# Designing a minibinder for a cupin domain

The target is a cupin domain-containing protein, possibly represented here by a single domain. Its binding site runs along an exposed β-strand and takes in the neighbouring sheet, the N-terminal segment and a nearby helix.

Target sequence: MEAQDLNIAHHFGGGVYAKETHVKAGQVLVQHKHEHAHLSVLACGTVEVLVGGARSIVAGPACLTIEAGKHHGIRALTDVVWYCIHSTDCTDPQEVDEVLIADGTDAGEMQAIARGLA

The starting binder, 94 residues long: NPNKDFGPGDILISVDEEGSVVVSFQSHEDSMSLVVDEDINVLEFKHNLLPGFGAEALTDDIIEFAEEFGDLSEERLRKLRRVLRRLLREAMNQ

The two are predicted to dock like this:
């Protein structure tokens, strides 16, 4: 019996990165927290979302804001297509996750500005 | 503690109709996968983890979300936590 691989596609354009993830009904996907808030798009399907202890059911199409500093998890209630959207100049799928973390950790002043400007 | 975090990556938790559990984590640099049966006997454990990987934070998040989404009994969750801690500690020490 082998572990299942995530079905992920990476999209880059116009200074935006979109991480497309396909999740089968019944699966739970948990994603790493970031220092900056980001958008997540439920393109199709229905999920149960848990963010910072708050629980909700969301049917797509829908757009959600994930707060900075929180891990988030979804349980797919149907097969779903889920996107995480980030602003970045990176276009390399092998490095983009590290770049997104470095931007957050290297930018204490930028973090304060983002909270003040959001 | 965010500084003990397991780094960038995604966790997948899947429970099949027979009660087998698959837990995986995948990032650019680190990976692990664990398959257990309904009784939480280890069927497969694979890993490629760099020194300093946040194994305790990963375990805590896996168990937190598995508990919150509700497909495992409290007893199975306790067994899964124990197995994850043991396997990941052994992996980080070897």
């Amino acid at each position: 019996m082998e572990a299942q691989d995530l079905n992920i596609a990476h999209h880059f354009g116009g200074g935006v990165y979109a991480k497309e993830t396909h999740v089968k009904a019944g699966q739970v996907l948990v994603q790493h927290k970031h220092e900056h808030a980001h958008l997540s798009v439920l393109a199709c399907g229905t999920v149960e979302v848990l963010v910072g202890g708050a629980r909700s059911i969301v049917a797509g199409p829908a757009c959600l804001t994930i707060e900075a500093g929180k891990h988030h998890g979804i349980r797919a209630l149907t097969d779903v297509v889920w996107y995480c959207i980030h602003s970045t100049d990176c276009t390399d799928p092998q490095e983009v996750d590290e770049v997104l973390i470095a931007d957050g950790t290297d930018a204490g002043e930028m973090q304060a500005i983002a909270r003040g400007l959001a | 503690n965010p500084n003990k975090d397991f780094g960038p990556g995604d966790i997948l938790i899947s429970v099949d109709e027979e009660g087998s559990v698959v837990v995986s984590f995948q990032s650019h640099e680190d990976s692990m996968s664990l398959v257990v049966d309904e009784d939480i006997n280890v069927l497969e454990f694979k890993h490629n983890l760099l020194p300093g990987f946040g194994a305790e934070a990963l375990t805590d998040d896996i168990i937190e979300f598995a508990e919150e989404f509700g497909d495992l009994s409290e007893e199975r969750l306790r067994k899964l936590r124990r197995v994850l801690r043991r396997l990941l500690r052994e992996a980080m020490n070897q």

Every structure here, and every gain, loss or tie, is estimated by computation rather than measured. Each variant is built on the running best and compared with it, and its replacements, all in the binder, carry forward only if predicted binding improves.

## 1. H28Y and V35W

The binder's loop residue H28 hydrogen-bonds to target Q94, while V35, on its third strand, rests against target M1. Does the binder attach better after H28Y and V35W?

Prediction: No, about as before. Y28 touches target P93 and Q94 without the hydrogen bond, W35 reaches target M1 and E2, and the binder shifts. The added surface may only offset what is lost.

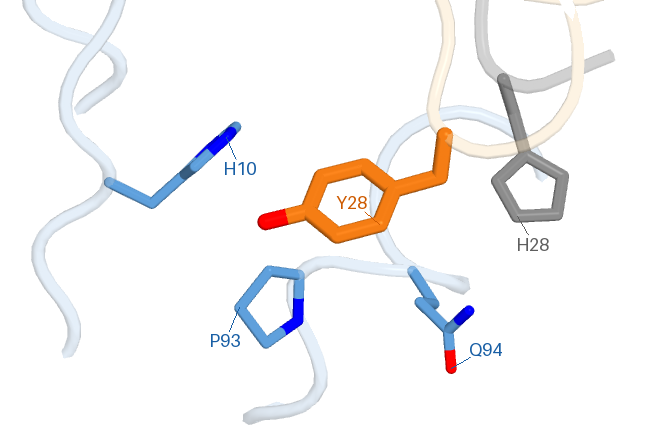
H28Y beside target H10, P93 and Q94, with the old side chain gray, the new one orange and target residues blue. Throughout, dashed lines are the polar contacts of just the one model drawn; only those that persist from model to model count as bonds in the text.

## 2. I11E and S20L

On the binder's first strand, I11 meets target V30 through both backbone and side chain. S20, on the second, touches target M1. Do I11E and S20L favour binding or disfavour it?

Prediction: They strongly disfavour it. No reliable complex emerges. A charge beside a hydrophobic valine plausibly disrupts the strand pairing, though S20L may contribute.

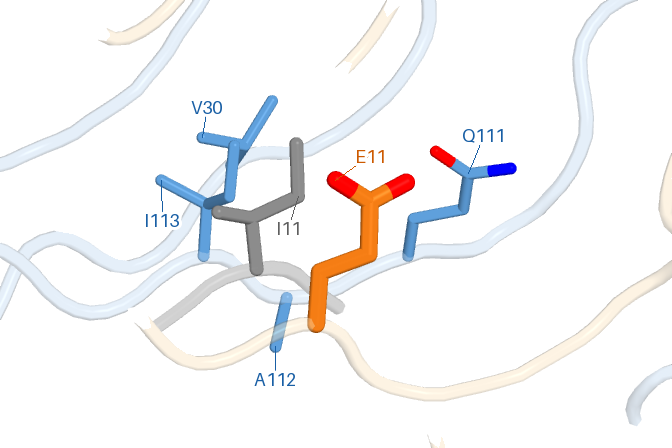
I11E with target V30, Q111, A112 and I113.

## 3. F65S

F65, on the binder's first helix, lies across target V30, L50, H71, H72 and G73. Does F65S weaken the interaction?

Prediction: No, it is essentially unaffected. Serine retains only target V30, and the binder's I11 and I13 also lose packing. The contacts don't explain why this costs so little.

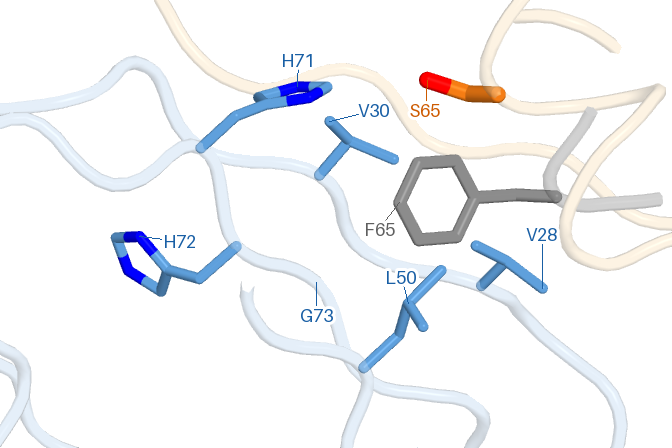
F65S among target V30, L50, H71, H72 and G73.

## 4. I11Y and L12G

Next to I11 and its target partner V30, the binder's L12 nestles against target L6 and Q27. Does binding survive I11Y and L12G intact?

Prediction: No, it weakens sharply. The binder cannot be placed with confidence. Tyrosine may crowd the paired strands, while glycine removes a packing side chain and may loosen the backbone.

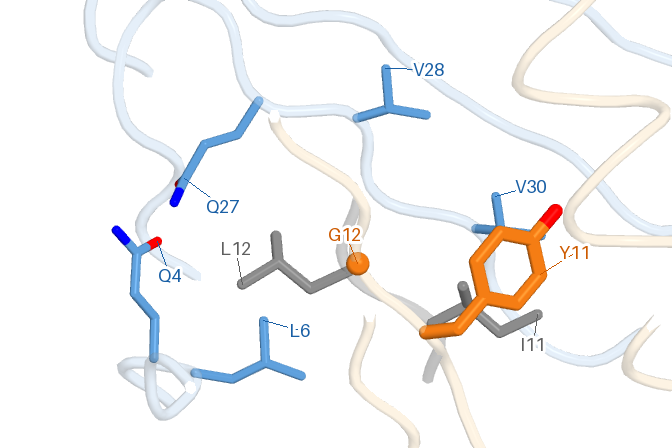
I11Y and L12G laid onto the earlier design's pose, near target L6, Q27 and V30.

## 5. E29D and F69W

The binder's loop residue E29 sits near target E98, another negative charge. Its helix residue F69 covers target V28, E48, L50 and G73 through R75. If the binder carried E29D and F69W, would binding get stronger?

Prediction: No, it would weaken instead. The binding arrangement becomes uncertain. Aspartate keeps the negative charge, and tryptophan may be too large for phenylalanine's place.

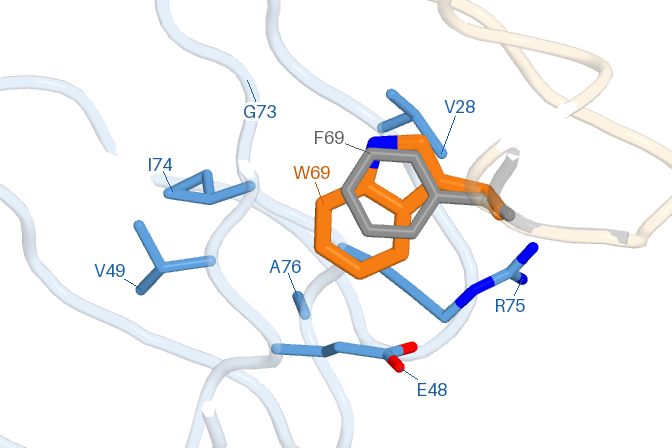
F69W laid onto the earlier design's pose, among target V28, E48, I74 and R75.

## 6. F6Y and D71M

Both positions lie in binder loops: F6 touches target H71, and D71 forms a salt bridge with target R75. Any binding penalty from F6Y and D71M?

Prediction: None; they are a bonus, and this becomes the running best. Y6 settles against target H32, M71 meets target V28, and the binder's S14 gains a hydrogen bond to target Q27. New packing may outweigh the lost salt bridge, but neither replacement can be credited alone.

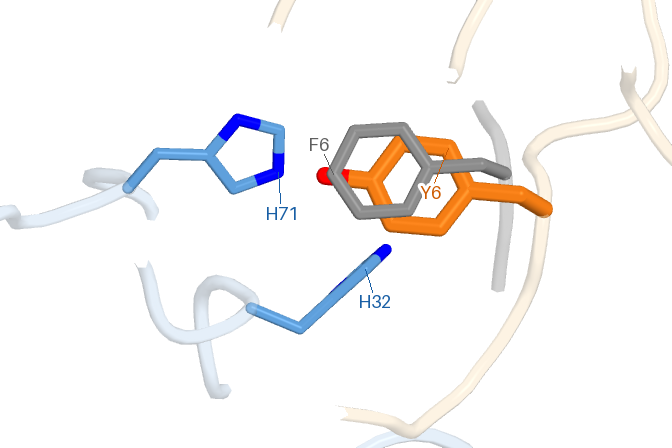
F6Y beside target H32 and H71.

## 7. D10Y and H28Y

The binder's first-strand D10 makes a salt bridge with target K19 and a hydrogen bond to target Q31, while H28 leans on target Q94. Does the binder attach better after D10Y and H28Y?

Prediction: No, it attaches less well. In a shifted pose, Y10 touches target K19, L29, Q31 and C84, and Y28 moves to target D97 and I101. Since H28Y is tolerated in variant 1, losing aspartate's polar interactions is the likelier cause.

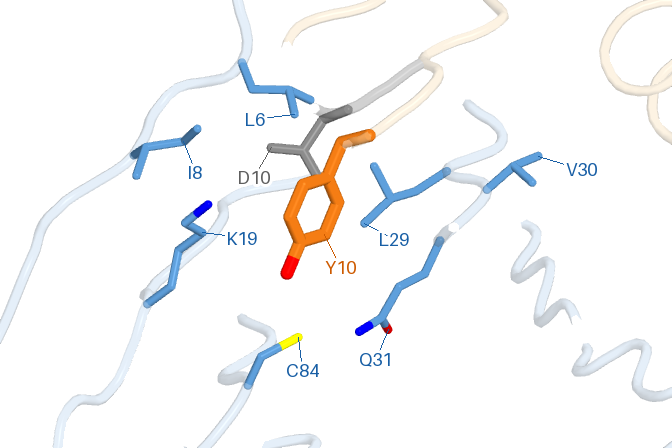
D10Y among target K19, L29, Q31 and C84.

## 8. V21E and F69R

V21, on the binder's second strand, only grazes target M1, whereas F69 covers the patch around target V28 and L50. Do V21E and F69R favour binding or disfavour it?

Prediction: They heavily disfavour it. No dependable pose remains. Arginine probably suits that largely nonpolar patch poorly, and glutamate could disturb the binder's own fold.

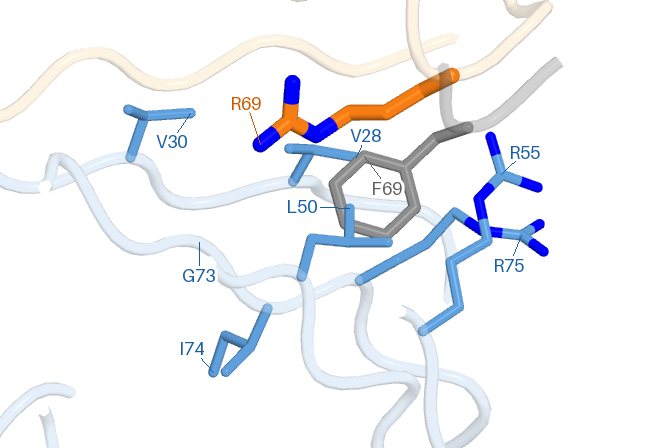
F69R among target V28, L50, I74 and R75.

## 9. H28N and F69K

The binder's H28 lies against target Q94, and F69 against the target's sheet. Do H28N and F69K weaken the interaction?

Prediction: Yes, severely. Again the binder has no convincing placement. Alongside variant 8, this suggests that a flexible, charged chain cannot stand in for the phenyl ring, though neither variant isolates position 69.

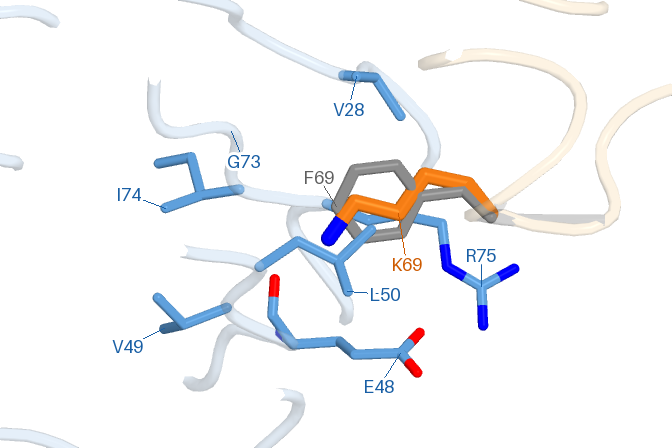
F69K laid onto the earlier design's pose, near target V28, E48, L50 and R75.

## 10. I11W and L12F

Back on the binder's first strand, I11 contacts target V30, and L12 contacts target L6 and Q27. Does binding survive I11W and L12F intact?

Prediction: No, it weakens. W11 keeps the backbone pairing and F12 touches target L6 and L29, but the binder's D10 and S14 lose their hydrogen bonds to target Q31 and Q27. The bulky rings may push these neighbours out of alignment.

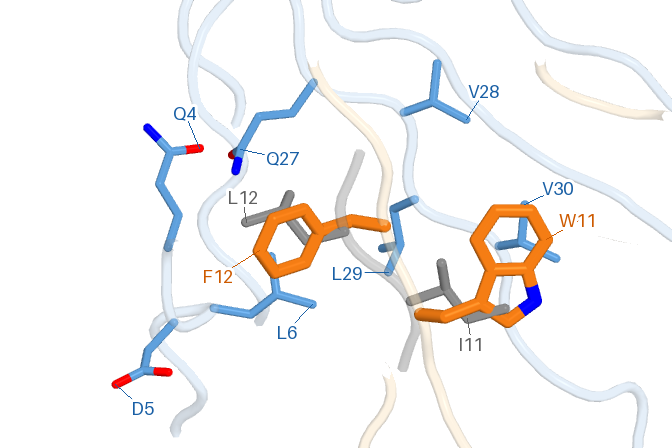
I11W and L12F beside target L6, Q27, L29 and V30.

## 11. G7T and E29R

In the binder's loops, G7 brushes target H32 and I101, and E29 faces the like-charged target E98. If the binder carried G7T and E29R, would binding get stronger?

Prediction: Yes, it would, and both replacements join the running best. R29 forms a salt bridge with target E98, while T7 only skims target H32, which the binder's P8 now contacts. Turning repulsion into attraction is a likely explanation, although T7 may help shape its loop.

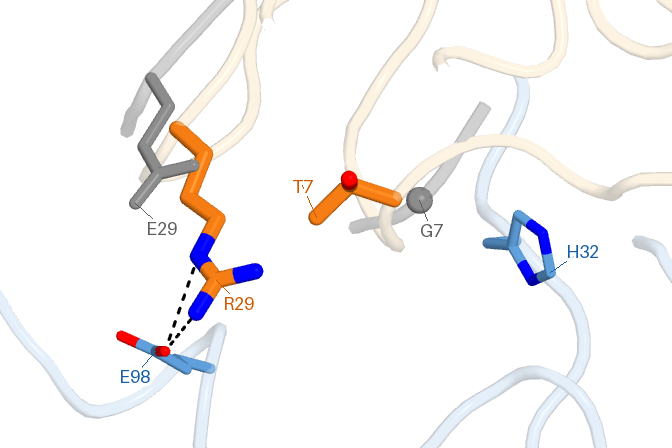
G7T and E29R with target H32 and E98.

## 12. S20N and E68A

The binder's S20 touches target M1. Its helix residue E68 rests on target L50, with a backbone hydrogen bond to target R55. Any binding penalty from S20N and E68A?

Prediction: None, and no bonus either. N20 has no lasting target contact, and A68 keeps just the backbone bond, suggesting that the lost packing matters little.

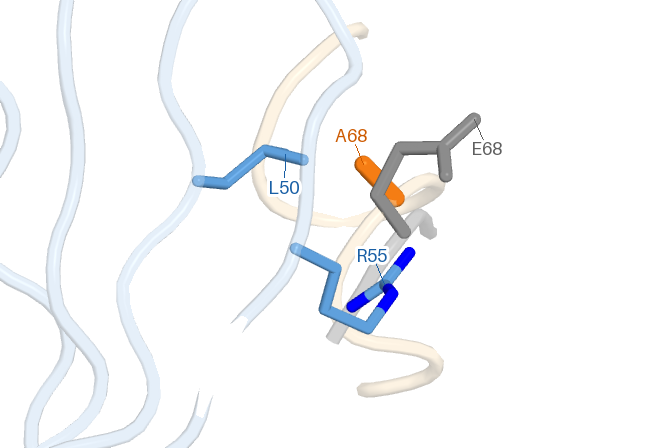
E68A beside target L50 and R55.

## 13. D10G and H28Q

The binder's D10 engages target K19 and Q31, and H28 now touches target Q94 and E98. Does the binder attach better after D10G and H28Q?

Prediction: No, it attaches less well. G10 scarcely reaches target V30, and Q28 lies against target D97 and E98. As in variant 7, the loss of aspartate's salt bridge and hydrogen bond is the leading suspect, though position 28 changes both times.

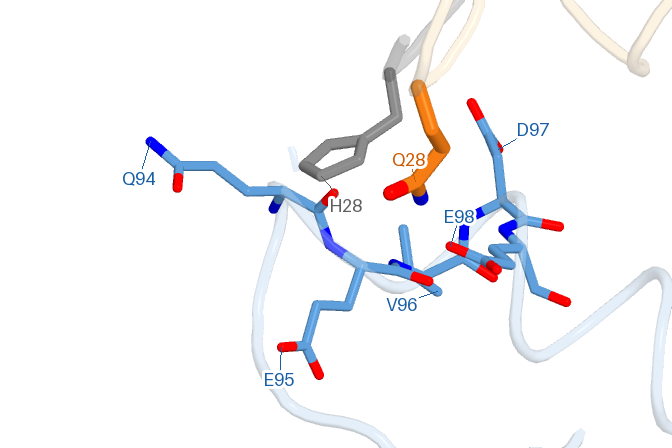
H28Q near target Q94, D97 and E98.

## 14. V22S

V22, on the binder's second strand, touches A3 in the target's N-terminal segment. Does V22S favour binding or disfavour it?

Prediction: It greatly favours it, and V22S enters the running best. S22 contacts target M1 and Q4 and hydrogen-bonds to the latter's backbone. The binder's L12 and S14 also close against target Q4. A small hydroxyl-bearing side chain seems to let the segment lie closer while anchoring its exposed backbone.

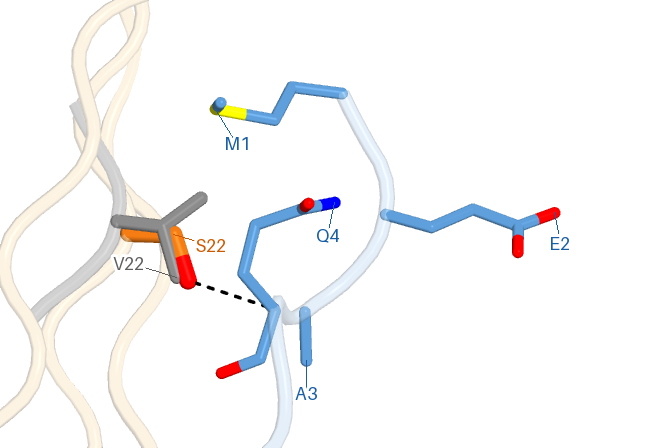
V22S beside target M1, E2, A3 and Q4.

## 15. S14M and S24Y

On the binder's first two strands, S14 touches target Q4 and hydrogen-bonds to target Q27, while S24 bonds to the backbone of target Q4. Do S14M and S24Y weaken the interaction?

Prediction: Yes, by a wide margin. M14 touches target Q27 without the hydrogen bond, Y24 finds no stable partner, and some packing with target M1 and L6 disappears. The larger side chains probably dislodge the target's N-terminal segment.

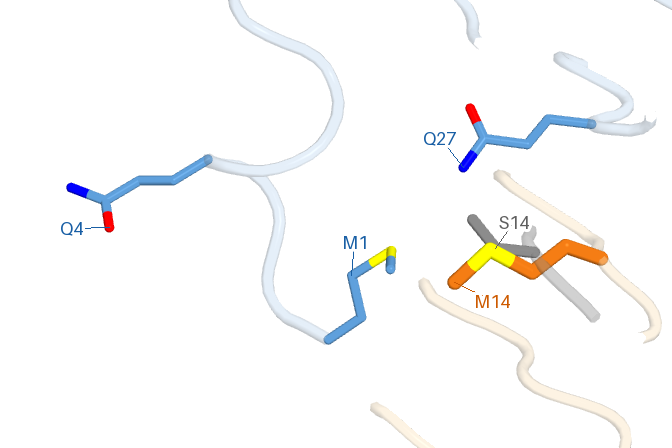
S14M with target M1, Q4 and Q27.

## 16. E68G

The binder's E68 now has a salt bridge to target R55, besides its backbone bond there and its contact with target L50. Does binding survive E68G intact?

Prediction: Yes, intact. Glycine preserves the backbone bond. As with alanine in variant 12, the glutamate side chain appears dispensable.

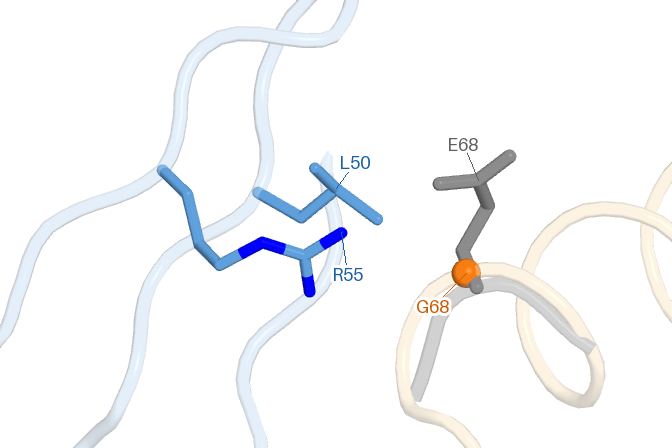
E68G beside target L50 and R55.

## 17. Q26E

Q26, on the binder's second strand, makes only glancing contact with target L6. If the binder carried Q26E, would binding get stronger?

Prediction: No, it would stay about the same. E26 remains at the margin, where its charge probably has little influence. The binder's H28 gains a hydrogen bond to the backbone of target Q94, without evident benefit.

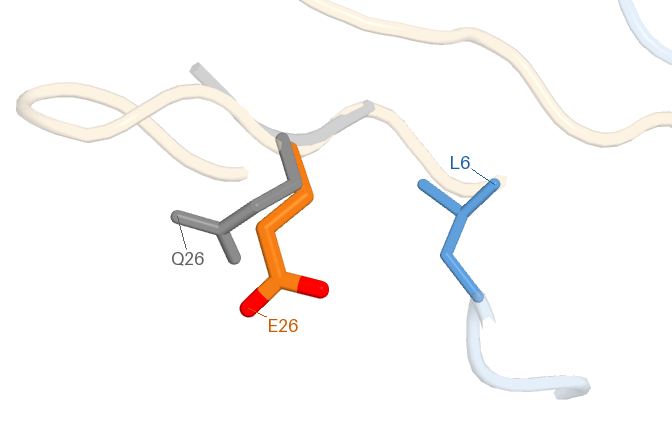
Q26E near target L6.

## What this target wants

The best design overall is variant 14, which carries F6Y, G7T, V22S, E29R and D71M. It has a confidently modelled interface and is predicted to bind far better than the start.

Its sequence: NPNKDYTPGDILISVDEEGSVSVSFQSHRDSMSLVVDEDINVLEFKHNLLPGFGAEALTDDIIEFAEEFGMLSEERLRKLRRVLRRLLREAMNQ

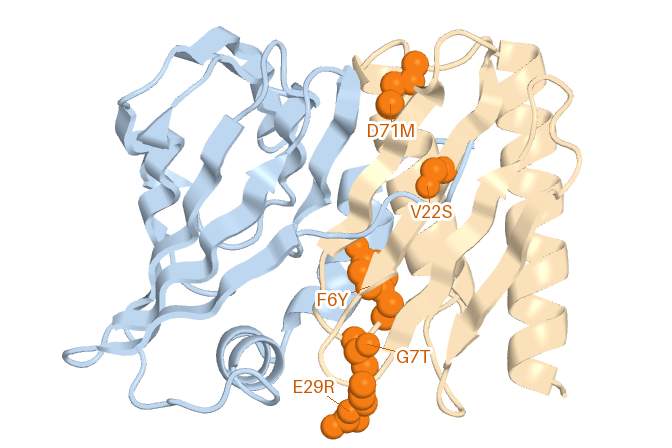
The whole complex, with the target pale blue, the binder pale orange and side chains that differ from the start as orange spheres.

The predictions favour a binder that extends the target's sheet, pairing the backbones of binder G9, I11 and I13 with target H32, V30 and V28. Along that strand, they prefer aspartate at 10, facing target K19 and Q31, and medium-sized aliphatic side chains at 11 and 12. On the binder's helix, they prefer phenylalanine at 69, whereas 65 and 68 tolerate trimming.

Around this core, the predictions favour serines at binder positions 14, 22 and 24, hydrogen-bonding to target Q27 and the backbone of target Q4. V22S is the clearest evidence, because it is tested alone. Arginine at 29, opposite target E98, is favoured together with threonine at 7, as is tyrosine at 6 together with methionine at 71.

The warnings all come from paired replacements, so individual blame is uncertain. Still, the predictions argue against removing the binder's D10, putting charge at 11, 21 or 69, enlarging the ring at 69, placing aromatics at 11 and 12 or glycine at 12, and crowding 14 and 24 with large side chains.